Client: What is the target, and where does the binder sit?

Consultant: It is a DUF6483 family protein from Eubacteriales. The site is a mostly helical surface with both hydrophobic and charged side chains.

Client: Here is the target sequence: MGLFYKQKQDKFLDFESLSGDDMIYIVLKKLVAEGKFNEGENFLFEEAKKNITPRVFNIGTWFYETLNEKEDEELLKANFTREEIEDGLKDFKKIFKAMNK

And the starting minibinder, of 82 residues: DRSIRERIIEARRRAYRVIREEVSKKFPPGSPRFEASLRRYLEYFEIFLEYVVSEIPKRGPSEEELDRLFERVLELVLKLAQ

Modelled complex:
């Protein structure tokens, strides 16, 4: 959803196409931007358990990939570690293991 | 711009009333779970509202378009609360 291009400026009212999955991404993106990685992870897991879809799976993998690109110092400030990224992604994928490829 | 700000204030008041009512269906008002849930979904409303306001085009929407936009934001937040 953050990858939507804005090629039609008159599509202001295209919010009817927005879904709960889009909202999950937008909220999570803001939490990451604010350095609230633990809150973001908690939110992601709560929503993923309610909505097992390929879109939410992609949002979650984006979340952990984004955190992994952060400097160690930034992670430390947020009380987060590289081990927590690896463990979190593993646990997140377990939510989706019943989903076929 | 001032019209948009006034509409945002009104949207926040409406969101508070509606979200509070929905949370009260799950938890007694004043309980720790009620307060935590209310605070969380109001935060999500603010985040999503900020996003959609940032996407408002320069030519500016009508008052009716703004009302529909803010009602949609509230609808999406309520779906998260279900």

Consultant: Every structure is computed, and every outcome comes from comparing predicted interfaces, not from measurement. Each edit is made on the template, meaning the best design so far.

Client: Is the I56V design a better binder than the template?

Consultant: No, it is predicted to be poorer. In a binder loop, I56 rests against target F12. Valine, one carbon shorter, loses that contact, apparently for lack of reach.

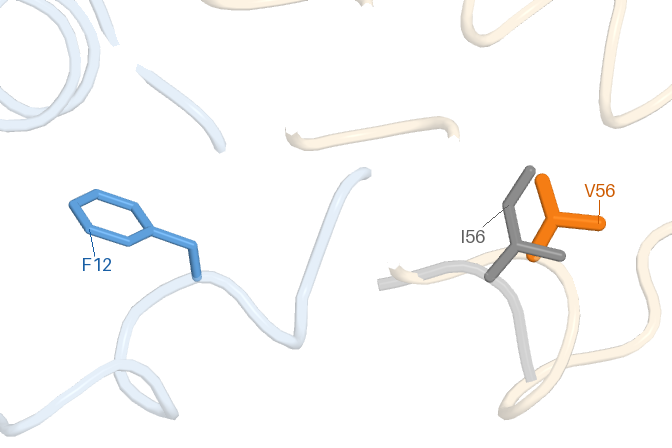
I56V beside target F12, with the old side chain gray, the new one orange and target residues blue. Only one of the repeated predictions is pictured each time, with dashes for its possible hydrogen bonds; only those that persist from model to model count as bonds in the text.

Client: Does E43K weaken or strengthen the grip?

Consultant: It greatly strengthens the predicted grip, and this design becomes the template. On binder helix 2, E43 sits near the like charge of target E39. Lysine forms salt bridges with target E34 and E39, which probably outweighs having target K36 nearby. Binder Y41 also gains a hydrogen bond to target E46, while binder Y44 gains one to target E39 and a contact with target L31.

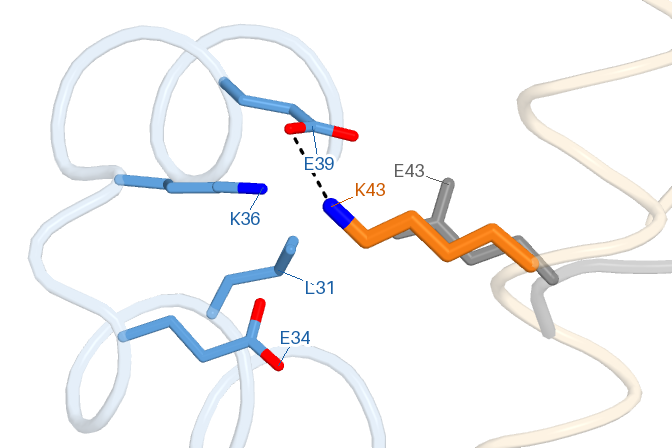
E43K with target L31, E34, K36 and E39.

Client: Does V77W leave the target bound more firmly?

Consultant: No, far less firmly in the prediction. V77, on binder helix 3, only grazes target M23. Tryptophan lies against it, and binder V52 gains target F15, so the contacts do not explain the decline.

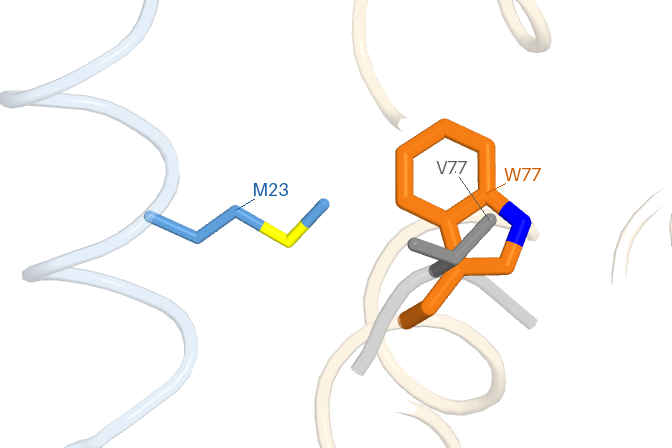
V77W beside target M23.

Client: What does F48K do to binding?

Consultant: Predicted binding becomes much weaker. F48, on helix 2, nestles against target M23 and I26. With lysine, the binder cannot be placed reliably, plausibly because a charge is costly to bury in that hydrophobic patch.

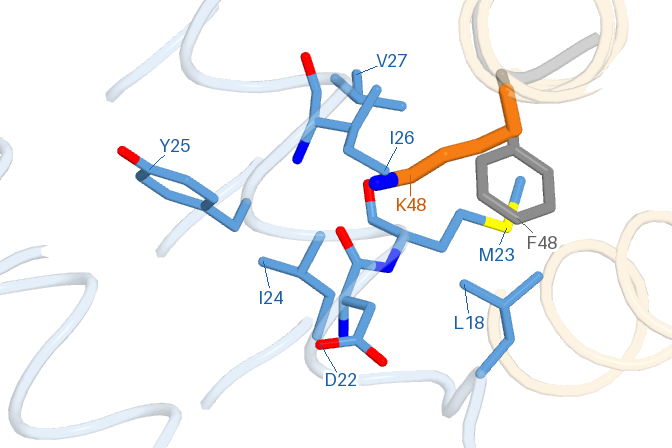
F48K laid onto the template's pose, with target residues including M23 and I26.

Client: Does L80V make a better binder?

Consultant: No, a much poorer one is predicted. L80, on helix 3, contacts target M23, F43 and E47, and its backbone hydrogen-bonds to target K50. Valine keeps all but F43, suggesting that leucine's length matters. Binder Y44 also loses target L31 and E39.

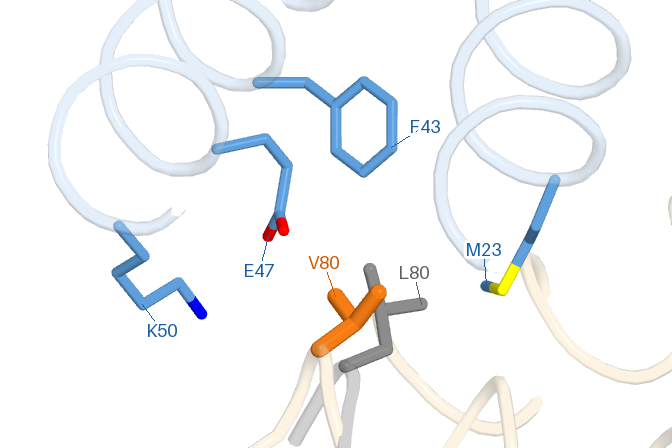
L80V with target M23, F43, E47 and K50.

Client: Does E55D tighten or loosen the grip?

Consultant: It loosens the modelled grip greatly. E55, on helix 2, brushes target F12. Aspartate meets target L13 but lies near target D10, where repulsion is likely. Target F15 gains contacts, yet binder Y41 and Y44 lose those that came with E43K.

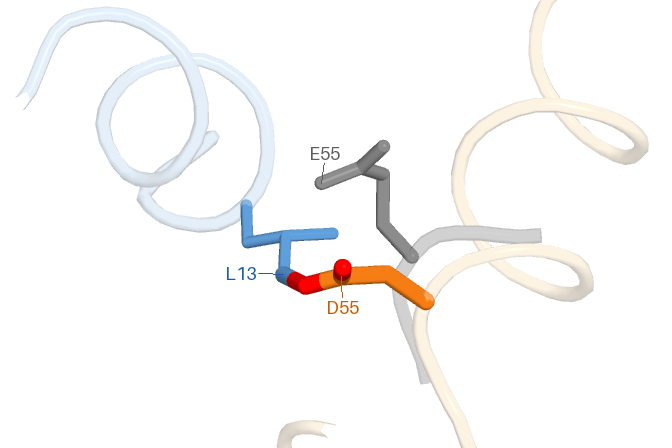
E55D beside target L13, with the old binder laid onto the new pose.

Client: Is the target held more firmly with L69F?

Consultant: No, it is expected to be held far less firmly. L69, on helix 3, touches target F12 and F15. Phenylalanine trades F12 for target L18, while binder E55 and R59 pick up target L13. The larger ring may force a less favorable fit.

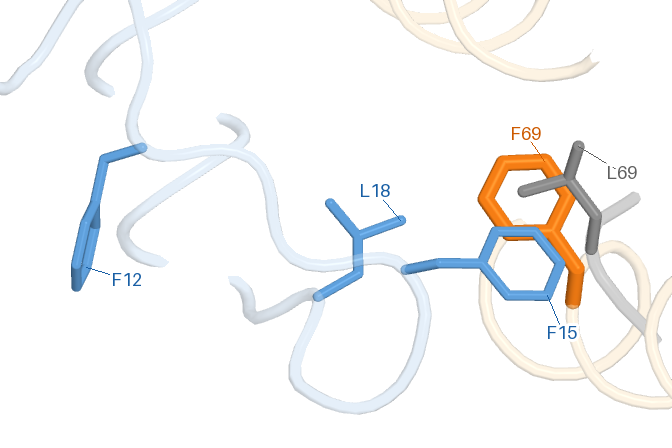
L69F with target F12, F15 and L18.

Client: What consequence does D1S have?

Consultant: Computed binding becomes much weaker. Neither residue, at the binder's N-terminus, keeps in touch with the target. Binder Y41 and Y44 lose their hydrogen bonds to the target, but the contacts do not reveal why.

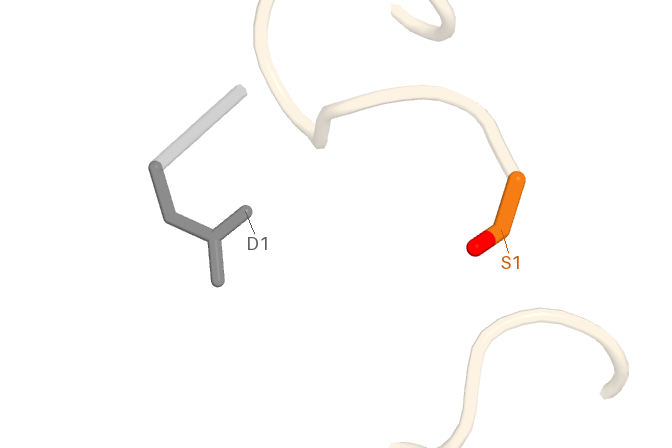
D1S with the old binder laid onto the new pose and no target residue near enough to draw.

Client: Is the R40N design better than the template?

Consultant: No, it is predicted to bind far more poorly. R40, on helix 2, forms a salt bridge with target E46. Short, neutral asparagine only skims target E39, and the missing bridge is a likely cause.

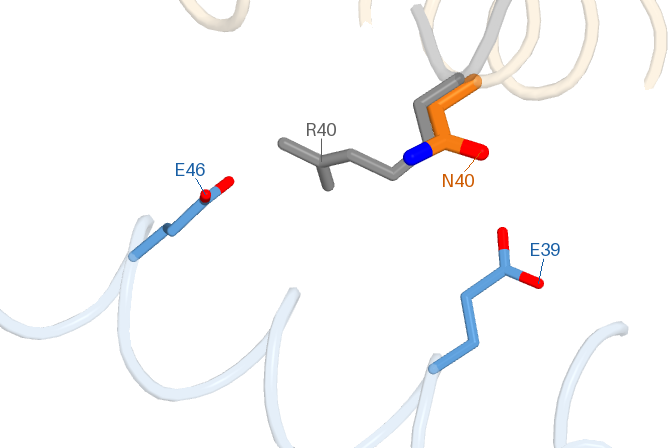
R40N with target E39 and E46.

Client: Does P57R weaken or strengthen the hold?

Consultant: It sharply weakens the predicted hold. P57, in the binder loop, leans on target F12, whereas arginine finds no lasting partner. Binder Y41 and Y44 lose their hydrogen bonds too. Proline's rigidity may help shape the loop.

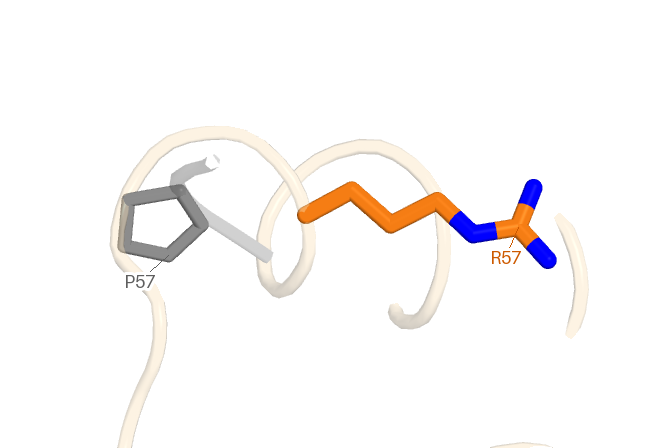
P57R with the old binder laid onto the new pose and no target residue near enough to draw.

Client: Does R40Q leave the target more firmly bound?

Consultant: No, far less firmly, as modelled. Glutamine just reaches target E46 but has no charge to sustain arginine's salt bridge. Binder Y44 also parts from target L31 and E39.

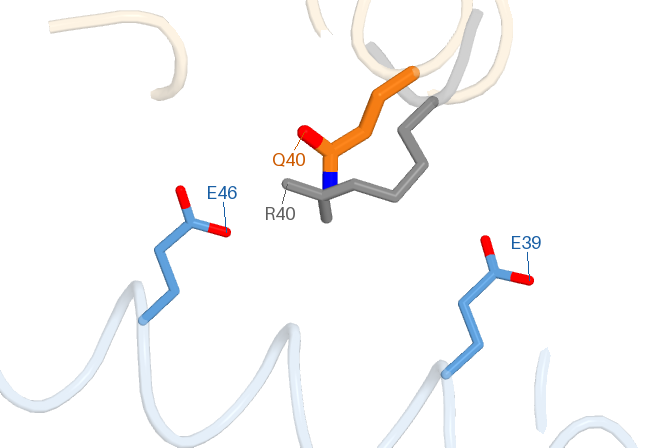
R40Q with target E39 and E46.

Client: How does Y44R affect binding?

Consultant: Predicted binding is essentially unchanged, and the template keeps Y44. At this helix 2 position, arginine retains tyrosine's contacts with target V27 and F43 but gives up target L31 and the hydrogen bond to target E39. A new salt bridge with target E46 may compensate.

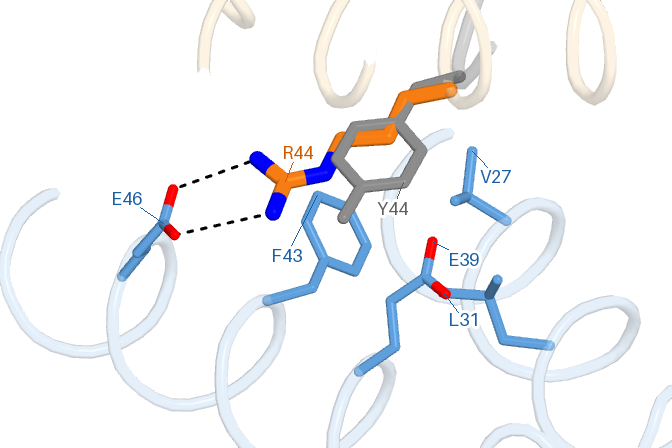
Y44R with target V27, L31, E39, F43 and E46.

Client: Does R40S give a better binder?

Consultant: No, a far poorer one in the prediction. Serine loses the bridge to target E46 and gains nothing in return, while binder Y41 and Y44 lose their hydrogen bonds. Polarity alone seems insufficient here.

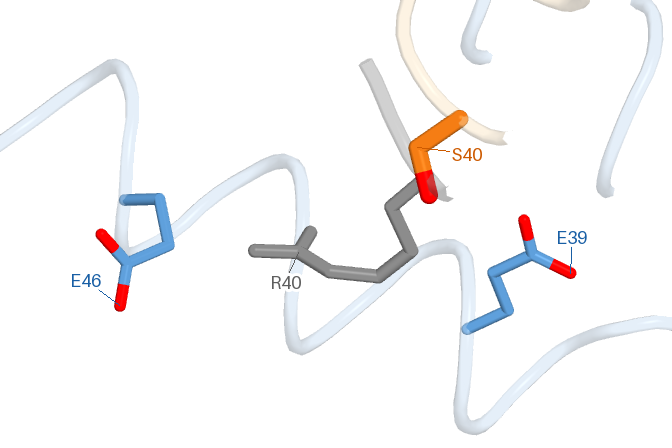
R40S with target E39 and E46.

Client: Does I47Y strengthen or weaken the grip?

Consultant: It greatly weakens the computed grip. I47, on helix 2, fits against target I26, V27 and K30. Tyrosine leaves I26, reaches target L31 and hydrogen-bonds to target E34. Binder Y44 loses L31 and binder Y41 its bond to target E46, so the ring may displace its neighbors.

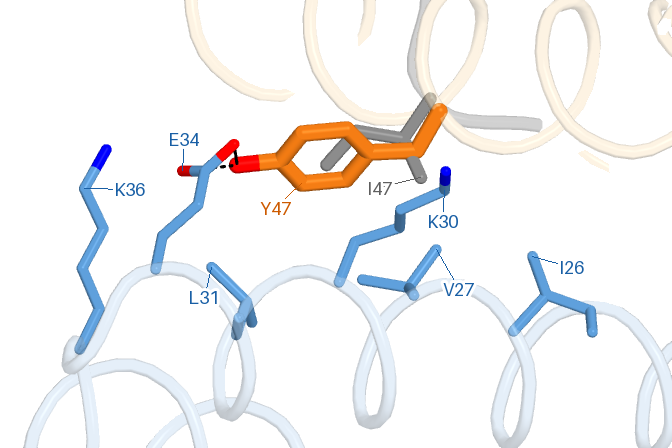
I47Y with target I26, V27, K30, L31, E34 and K36.

Client: Is the target bound more firmly with F48R?

Consultant: No, far less firmly by prediction. Phenylalanine covers target M23 and I26, while the arginine design has no dependable placement. As with lysine, a charge probably suits this patch badly.

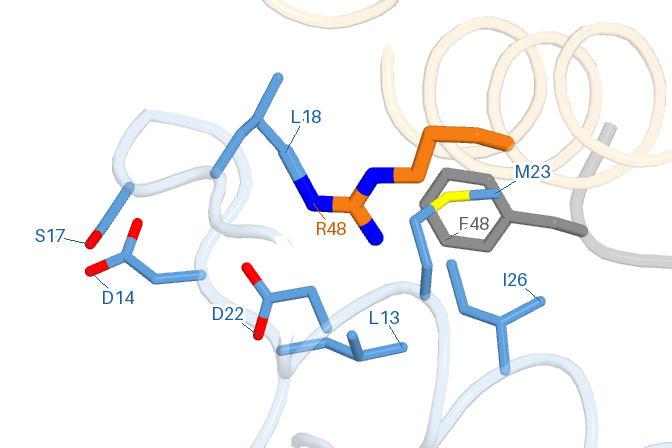
F48R with target residues including L18, D22, M23 and I26.

Client: What follows from Y44F?

Consultant: Modelled binding becomes much weaker. The ring still meets target V27 and F43, but loses target L31 and, lacking the hydroxyl, the bond to target E39. Since arginine is tolerated, this position seems to need both nonpolar contact and a polar tip that engages a glutamate.

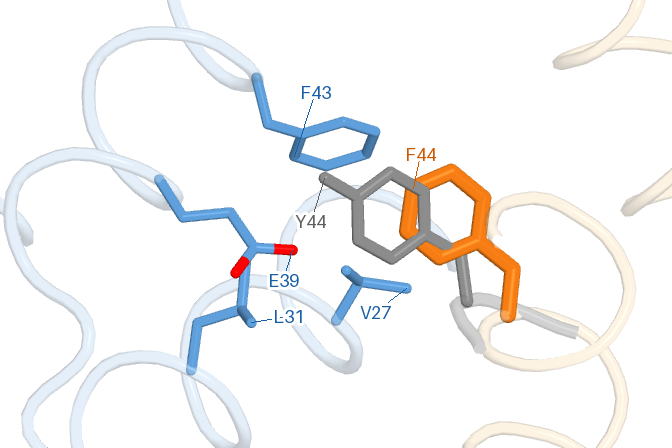
Y44F with target V27, L31, E39 and F43.

Client: Is the L69Y design a better binder?

Consultant: No, it is predicted to be much poorer. Leucine's packing against target F12 and F15 gives way to glancing contact with target F15 and E16. As with phenylalanine, the ring may be too bulky.

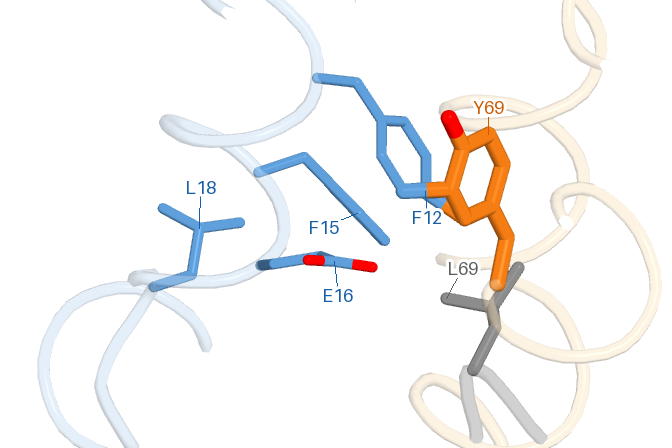
L69Y with target F12, F15, E16 and L18.

Client: Does E55Q loosen or tighten the grip?

Consultant: It tightens the predicted grip, and this design becomes the template. Where glutamate grazes target F12, glutamine settles against target F15. Removing the charge while keeping the length probably suits these aromatic rings, whereas aspartate keeps the charge and shortens the reach.

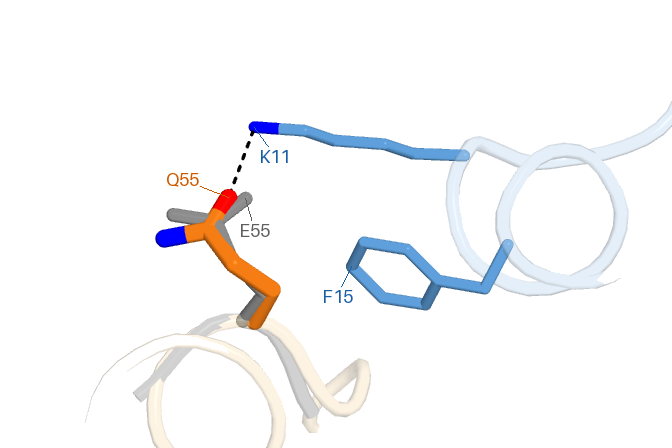
E55Q with target K11 and F15.

Client: Does K58L leave the target held more firmly?

Consultant: No, far less firmly in the prediction. Neither side chain engages the target from this loop position. Binder P61 loses target F12, and binder Y41 and Y44 lose target E46 and L31 respectively, so the effect may be indirect, through the loop's shape.

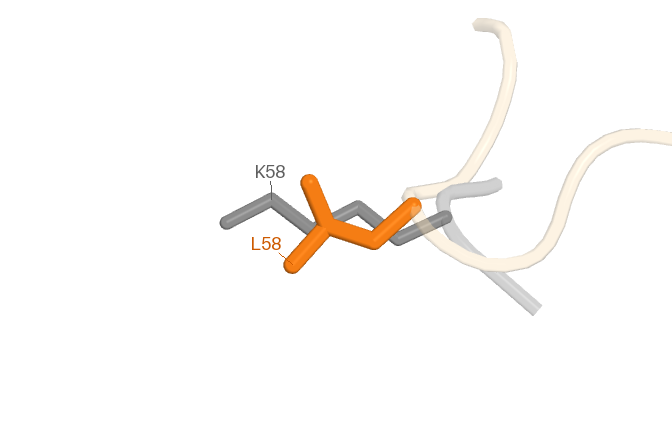
K58L, with no target residue near enough to draw.

Client: Which design is best overall?

Consultant: E43K+E55Q, which has a confidently modelled interface and is predicted to bind far better than the start. Its sequence is: DRSIRERIIEARRRAYRVIREEVSKKFPPGSPRFEASLRRYLKYFEIFLEYVVSQIPKRGPSEEELDRLFERVLELVLKLAQ

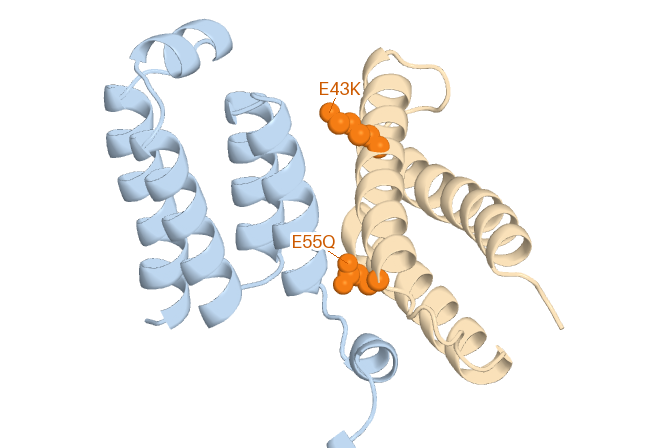
The final complex, with the target pale blue, the binder pale orange and the E43K+E55Q side chains as orange spheres.

Client: What does this target want from a binder?

Consultant: The predictions favor positive side chains facing the target's glutamates, with binder K43 at target E39 and binder R40 at target E46. Beside them, binder Y41 supplies a hydrogen bond, and position 44 does best with a nonpolar body and polar tip, as in tyrosine or arginine.

They also favor closely fitted hydrophobic residues. Binder I47, F48 and L80 cover the patch formed by target M23, I26, V27 and F43, while binder I56, P57 and L69, joined by neutral Q55, meet target F12 and F15.

In the binder, the predictions argue against acids at 43 and 55, neutral replacements at 40, positive charge at 48 or 57, removing the hydroxyl at 44, shorter side chains at 56 and 80, and large rings at 47, 69 and 77. Even D1 and K58, which lie off the interface, are not safely assumed free to change.